# A helical minibinder against a glycerol-3-phosphate responsive antiterminator

The starting design is a 63-residue minibinder that lays two helices and their connecting loop against the glycerol-3-phosphate responsive antiterminator from Eubacteriaceae. All structures and binding effects here are computed, not measured.

Target sequence: MENIRNVLRDYPVIPACRTREQFANALDSEAKVIFVLEANIVDYKEKIQAVQDRGKYAFIHFDLISGMAQDDAALEYLKETADPTGIITTRKNLIAKARKLGMNTIQRMFLIDTTSIASAINMARQTRPDAMEIMPGIAPKVIRAIKNRVDIPIITGGLITESAEIDMAIRAGAVGVSLSKQRLWNYRYQKDE

Starting design: SKKEELKKLIKELAKQFKQAQKDQNEFDANGGSENSKEYQKMQYRIYDLFDRYMDAVLEYLEQ

Here is the predicted structure of the unmutated complex.
Amino acid sequence: MENIRNVLRDYPVIPACRTREQFANALDSEAKVIFVLEANIVDYKEKIQAVQDRGKYAFIHFDLISGMAQDDAALEYLKETADPTGIITTRKNLIAKARKLGMNTIQRMFLIDTTSIASAINMARQTRPDAMEIMPGIAPKVIRAIKNRVDIPIITGGLITESAEIDMAIRAGAVGVSLSKQRLWNYRYQKDE
Amino acid sequence: SKKEELKKLIKELAKQFKQAQKDQNEFDANGGSENSKEYQKMQYRIYDLFDRYMDAVLEYLEQ
């Protein structure tokens, strides 16, 4: 992956897939980046390969791969066996290791209210992921507050059910929007609005 | 009403989620390892609470 900002500038909507149906529909969508949020030790390689065979970028949530240890050795194994575009994790030590392995990194962060903004900014400065995924991230003022204080791309996710919420997030400064509503996966953001 | 029940559930899940995050942060601050089984249990509890919180919020918004 050349630059996550550039890829998401072209198509900011990211299918977030848990079910087999969601995964199949995401492969057939116009999206460039796919979040694989459900996998196990038996099927993770096949899922990553299926995304990348379509010319799409696969990010797998490492913490959610059933049967795989959540340590440095398992992350090396994931890189060697499947070579995904990158990983999603909440774990700061795994962001650090993935960066050393040359993988793209998305750090997922949970912000239920505005009191957590400073903590998210501090974490991003420590770990320096390629992007932050803010959950839930439909509040434009939260997106703007973070964008003004760190130079790390913001992806928002959670609670997105309408295209207007995609528009609001991007106008507030998010580079991408992750969502599980399949009917929105082919929505094209209009930059001139 | 269903909407009032969901509002109460959302508040309770948010409270439990914030406490679960605090517990994990305290474990880390006291020298606990992110690779430990204890940390991973806290992590899965946090994920479960967040998923249930999100589901309740989405259902509330559809009322």

Binder Phe17, Ile46, Tyr47, Phe50 and Tyr53 cover a hydrophobic patch around target Phe110 and Ile112. The binder's loop end meets target Arg91, Lys92 and Asn93, while the far end of helix 2 lies over target Leu159.

Each mutant is compared with its parent, the best design so far. Changed residues always belong to the binder.

## The two helices

The first mutant combines Gln21→Tyr in helix 1, where glutamine grazes target Phe110, with Leu58→Gln in helix 2, where leucine rests on target Leu159. What the pair produces is weaker predicted binding. The mutant cannot be placed reliably, so lost hydrophobic packing is only a possible cause.

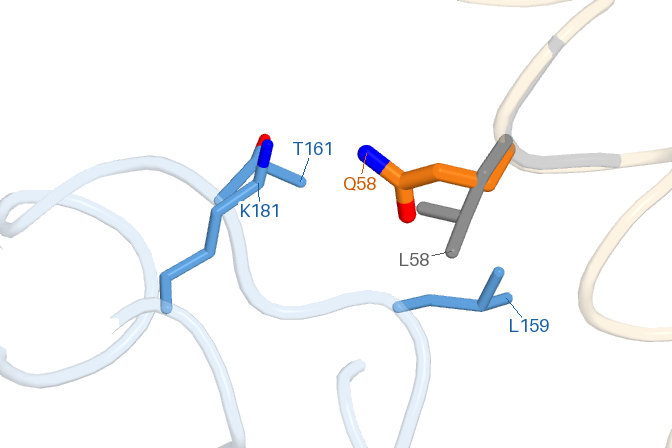
Leu58→Gln laid onto the parent's pose near target Leu159, Thr161 and Lys181, with the old side chain gray, the new one orange and target residues blue. Each close-up shows one of several predicted models, with close polar atoms joined by dashes; only those that persist from model to model count as bonds in the text.

Asp28→Leu replaces helix 1's salt bridge partner for target Lys92, and Tyr44→Asp replaces a helix 2 residue hydrogen-bonded to target Gln70. Once both are made, the modelled interaction is undermined. No dependable pose emerges, though leucine's inability to pair with lysine may contribute.

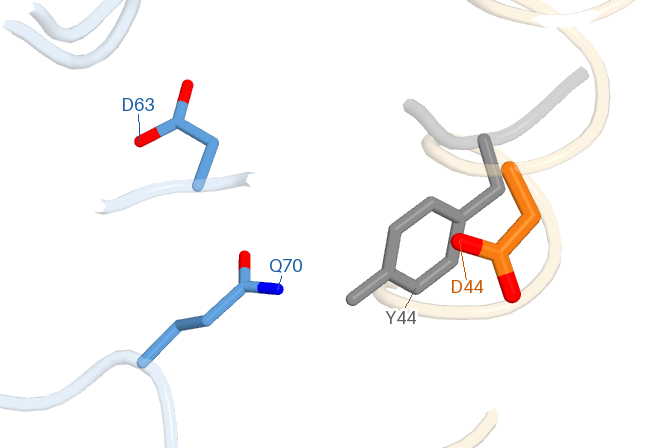
Tyr44→Asp beside target Asp63 and Gln70.

In helix 2, Arg52→Gln alters a residue with no lasting target contact, and Met54→Glu one lying against target Pro136, Gly158 and Leu159. The computed binding call is a gain, and both changes are kept. Glu54 still touches target Leu159 and hydrogen-bonds to its backbone, while Gln52 stays free. That bond may help, but neither change is tested alone.

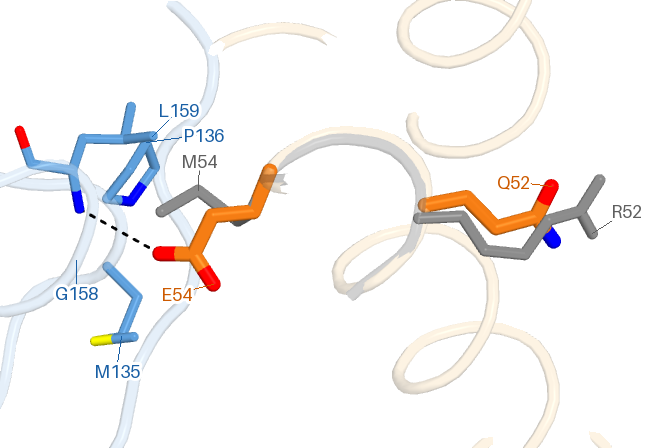
Met54→Glu and Arg52→Gln, with target Met135, Pro136, Gly158 and Leu159.

Gln40→Ser and Leu61→Arg sit at opposite ends of helix 2. Gln40 brushes target Gln70 and Arg91, and Leu61 has no steady partner. The pair produces tighter predicted binding and carries forward. Ser40 hydrogen-bonds to target Arg91, which binder Asn35 releases. Arg61 bonds to the target's Leu159 backbone and Thr161 and forms a salt bridge with its Glu165, plausibly helping by extending the interface.

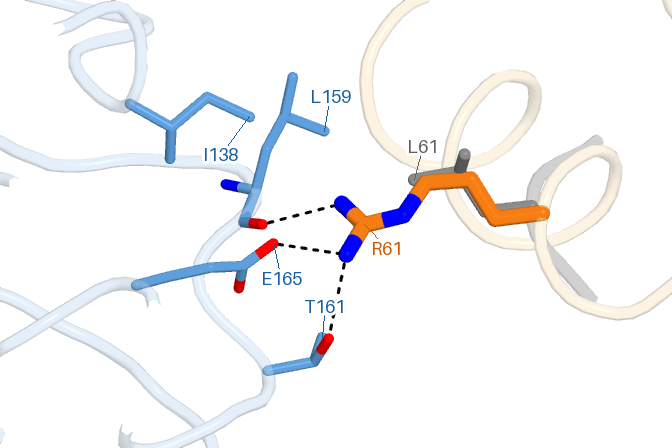
Leu61→Arg among target Ile138, Leu159, Thr161 and Glu165.

## Helix 1 and the loop

Phe17→Lys removes a ring from target Phe110 and Ile112, and Glu34→Tyr alters the loop residue nestled against target Arg91, Lys92 and Asn93. Once they are made, the predicted interaction is severely undermined. There is no trustworthy pose; a charge in the hydrophobic patch and a bulkier loop could each be costly.

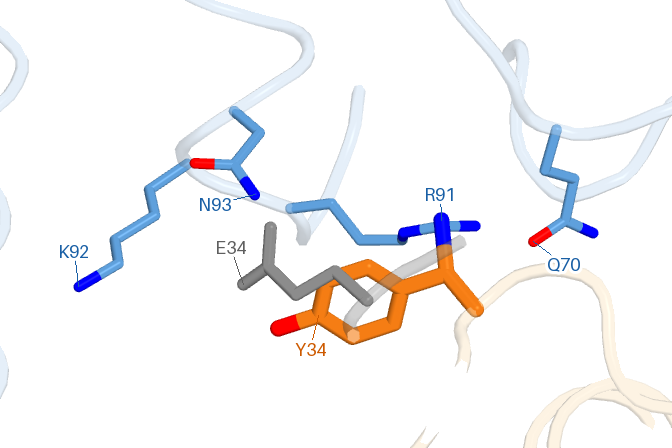
Glu34→Tyr near target Gln70, Arg91, Lys92 and Asn93.

Lys18→Pro replaces the salt bridge partner of target Asp113, and Tyr44→Asp a residue now bonded to the target's Gln70 and Asp63 backbone. The computed call is a loss. Pro18 hardly reaches target Asp113, Asp44 disengages, and binder Asp51 loses its salt bridge to target Arg18. Proline probably also strains helix 1.

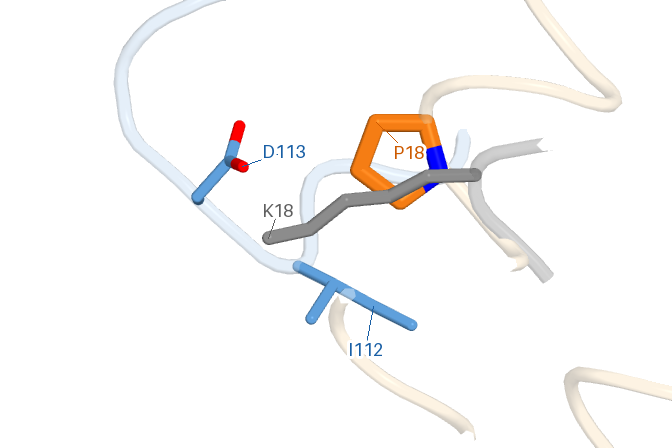
Lys18→Pro beside target Ile112 and Asp113.

Phe17→Leu shrinks the side chain on target Phe110 and Ile112, while Arg61→Glu reverses the charge facing target Leu159, Thr161 and Glu165. What this produces is much weaker predicted binding. Leu17 keeps only target Ile112, Glu61 keeps only target Thr161, and the salt bridges of binder Lys18 and Asp28 vanish. Thinner packing and repulsion from target Glu165 are both plausible causes.

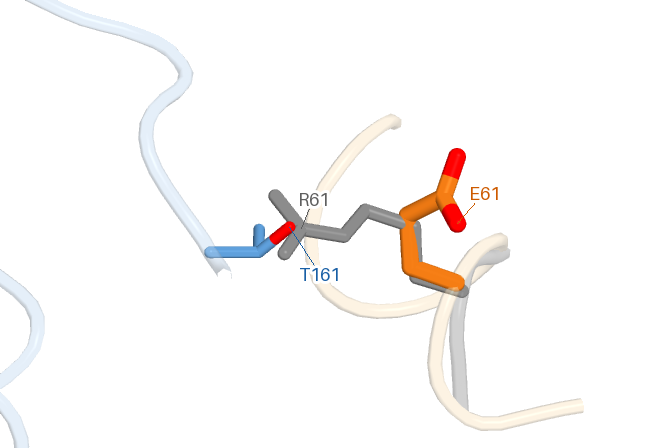
Arg61→Glu beside target Thr161, with the parent laid onto the mutant's pose.

Glu34→His alters the loop's contact with target Arg91 through Asn93, and Ser40→Glu replaces another partner of that arginine. With both in place, the modelled interaction is greatly weakened. His34 turns to target Gln70 and Arg91, Glu40 finds no partner, and binder Asp28, Asn35 and Tyr39 lose contacts. The loop end appears to slip from its seat.

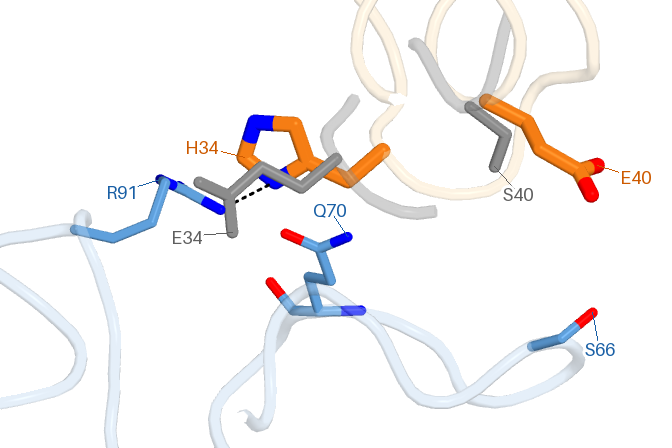
Glu34→His and Ser40→Glu near target Ser66, Gln70 and Arg91, with the parent laid onto the mutant's pose.

## Along helix 2

Gln43→Leu replaces a residue hydrogen-bonded to target Thr90, and Leu58→Tyr enlarges one on target Leu159. The predicted binding call is a loss. Leu43 leans on target Arg91, and Tyr58 adds contacts with the target's Thr161 and Leu159 backbone. Binder Phe50 leaves target Ile112, however, suggesting that contacts at the edge come at the core's expense.

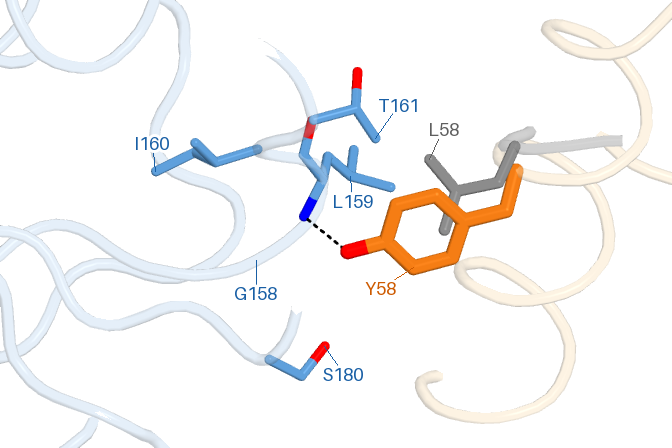
Leu58→Tyr with target Gly158 through Thr161 and Ser180.

Val57→Thr and Leu58→Phe both alter residues resting on target Leu159. Together they produce weaker computed binding. Both keep that contact, and Phe58 also reaches target Thr161 and Lys181, but binder Phe50 again leaves target Ile112. A ring at position 58 may nudge the helix, though threonine's polarity could matter too.

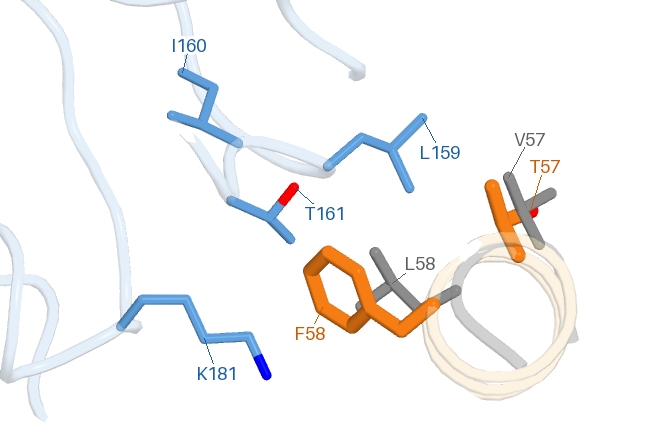
Leu58→Phe and Val57→Thr near target Leu159, Ile160, Thr161 and Lys181.

Asp28→Ala removes the acid paired with target Lys92, and Arg61→Gln the base held by target Leu159, Thr161 and Glu165. Once both are made, the predicted interaction is badly undermined. Neither new residue engages the target, and binder Glu34 loses contacts with target Lys92 and Asn93. The binder seems to loosen at both ends.

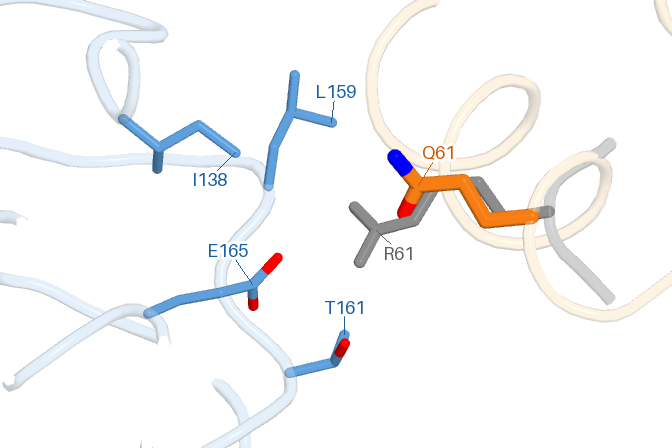
Arg61→Gln with target Ile138, Leu159, Thr161 and Glu165.

## The loop end and the central patch

Asn35→Asp alters a loop residue touching target Asp71 and bonded to target Asn93, while Tyr39→Asn takes a helix 2 ring off target Arg91. The computed call is a large loss. No reliable pose is available to explain it, but an acid beside target Asp71 and lost cover for the arginine are reasonable suspects.

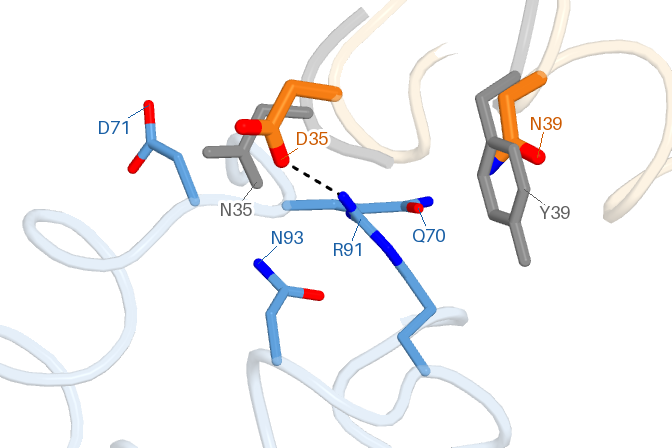
Asn35→Asp and Tyr39→Asn near target Gln70, Asp71, Arg91 and Asn93.

Asp28→Glu lengthens the partner of target Lys92, and Tyr44→Asp again replaces the partner of target Asp63 and Gln70. What they produce is essentially unaltered predicted binding, so the parent stays. Glu28 keeps the salt bridge, Asp44 sits free, and binder Tyr47 trades target Asp63 and Leu64 for target His61. This suggests that the other Tyr44→Asp mutants suffer mainly from their companion changes, unless Glu28 compensates here.

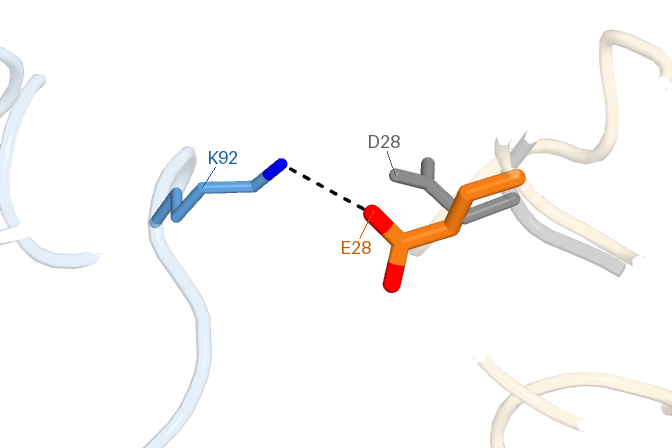
Asp28→Glu beside target Lys92.

Gln21→Glu adds a charge at the fringe of target Phe110, and Gln43→Asn shortens the residue bonded to target Thr90. Once they are made, the modelled interaction is strengthened, and both are kept. The new residues touch the target only lightly. Binder Lys18 gains packing against target Ile112, while binder Arg61 loses its bond to target Thr161. These contacts do not clearly explain the gain.

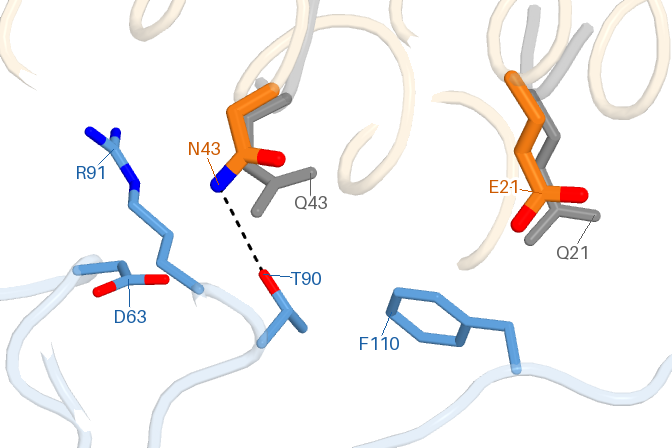
Gln43→Asn and Gln21→Glu with target Asp63, Thr90, Arg91 and Phe110.

Glu34→Trp and Asn35→Leu replace loop residues that contact target Asp71 and Arg91 through Asn93, now including a salt bridge from Glu34 to target Lys92. The predicted call is a large loss. The mutant finds no convincing pose, perhaps because hydrophobic side chains cannot satisfy this polar surface.

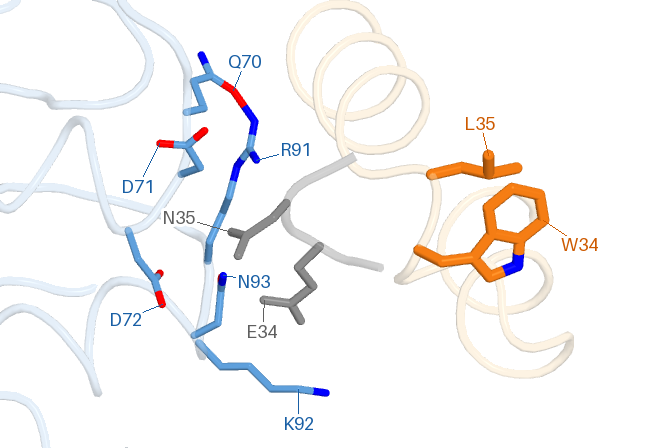
Glu34→Trp and Asn35→Leu laid onto the parent's pose, near target Asp71, Arg91, Lys92 and Asn93.

Tyr39→Thr shrinks the residue on target Arg91, and Phe50→Trp enlarges the one amid target Phe110, Ile112, Met135 and Pro136. The result is weaker predicted binding. Trp50 keeps those partners, but Thr39 only skims the target. Binder Asp28 switches from target Lys92 to Arg91, and binder Glu34 loses contacts, so the cost may lie at the loop end.

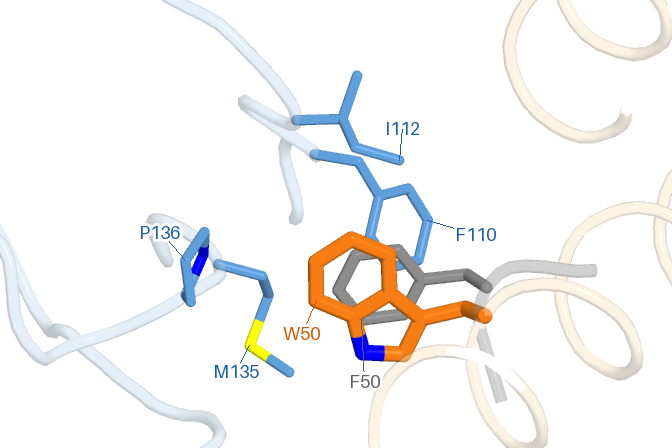
Phe50→Trp among target Phe110, Ile112, Met135 and Pro136.

Glu34→Tyr removes the acid lying against target Arg91 through Asn93, and Glu54→Gln neutralizes the one on target Leu159. With both made, the computed interaction is sharply undermined. Both new residues stay in contact, but tyrosine offers target Lys92 a hydrogen bond in place of a salt bridge, and binder Asp28 loses its bridge there too. Lost charge pairing is a likely factor.

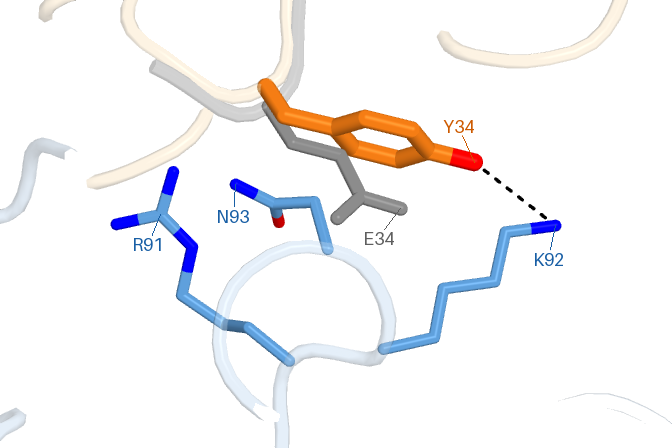
Glu34→Tyr beside target Arg91, Lys92 and Asn93.

Tyr39→Asp replaces the ring on target Arg91, and Arg61→Gln the residue bonded to the backbone of target Leu159. The predicted binding call is a large loss. Asp39 forms a salt bridge with target Arg91, as does binder Asp28, which abandons target Lys92. Binder Glu34 loses contacts and Gln61 detaches. The new charge pairs apparently cannot offset disruption at both ends.

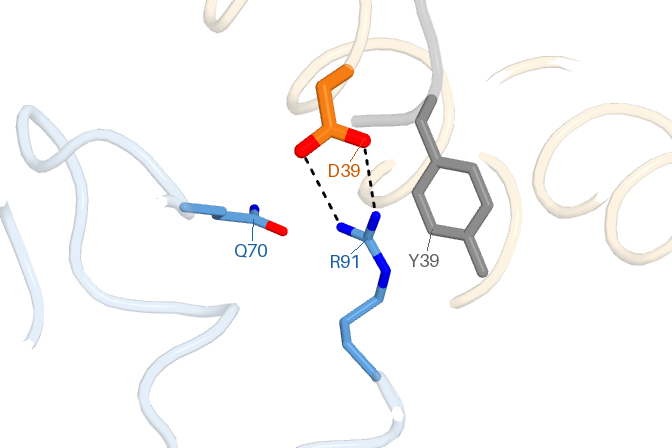
Tyr39→Asp near target Gln70 and Arg91.

## The whole interface

The best design carries Gln21→Glu, Gln40→Ser, Gln43→Asn, Arg52→Gln, Met54→Glu and Leu61→Arg. It is predicted to bind far better than the start, with a confidently modelled interface.

Final design: SKKEELKKLIKELAKQFKQAEKDQNEFDANGGSENSKEYSKMNYRIYDLFDQYEDAVLEYREQ

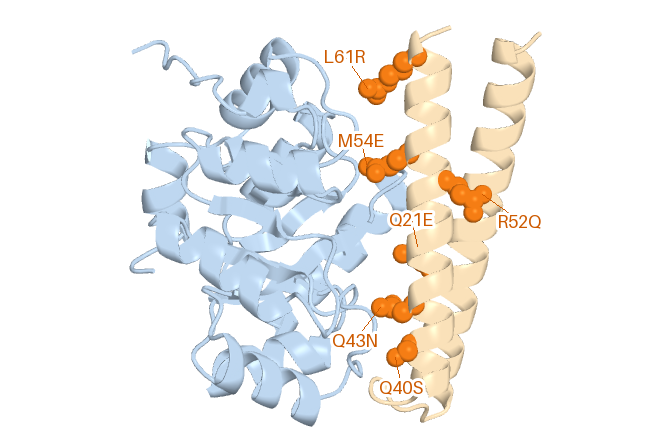
The final complex, with the target pale blue, the binder pale orange and side chains that differ from the start as orange spheres.

Because every mutant pairs two changes, preferences at single positions are inferences. In the centre, the predictions favor aromatic binder residues at 17, 47 and 50 over the patch around target Phe110, flanked by salt bridges from binder Lys18 to target Asp113 and binder Asp51 to target Arg18.

At the loop end, they favor acids at binder positions 28 and 34 for target Lys92, a neutral amide at 35 for target Asn93, and a ring at 39 and a small hydroxyl at 40 for target Arg91. At the other end, they favor binder Glu54 and the aliphatic Val57 and Leu58 around target Leu159, with binder Arg61 reaching its backbone.

The predictions argue against proline at binder position 18, rings at 34 or 58, smaller residues at 17 or 39, and losing the charge at 28 or 61. They also disfavor mutants that add local contacts while pulling the binder away from target Lys92 or Ile112.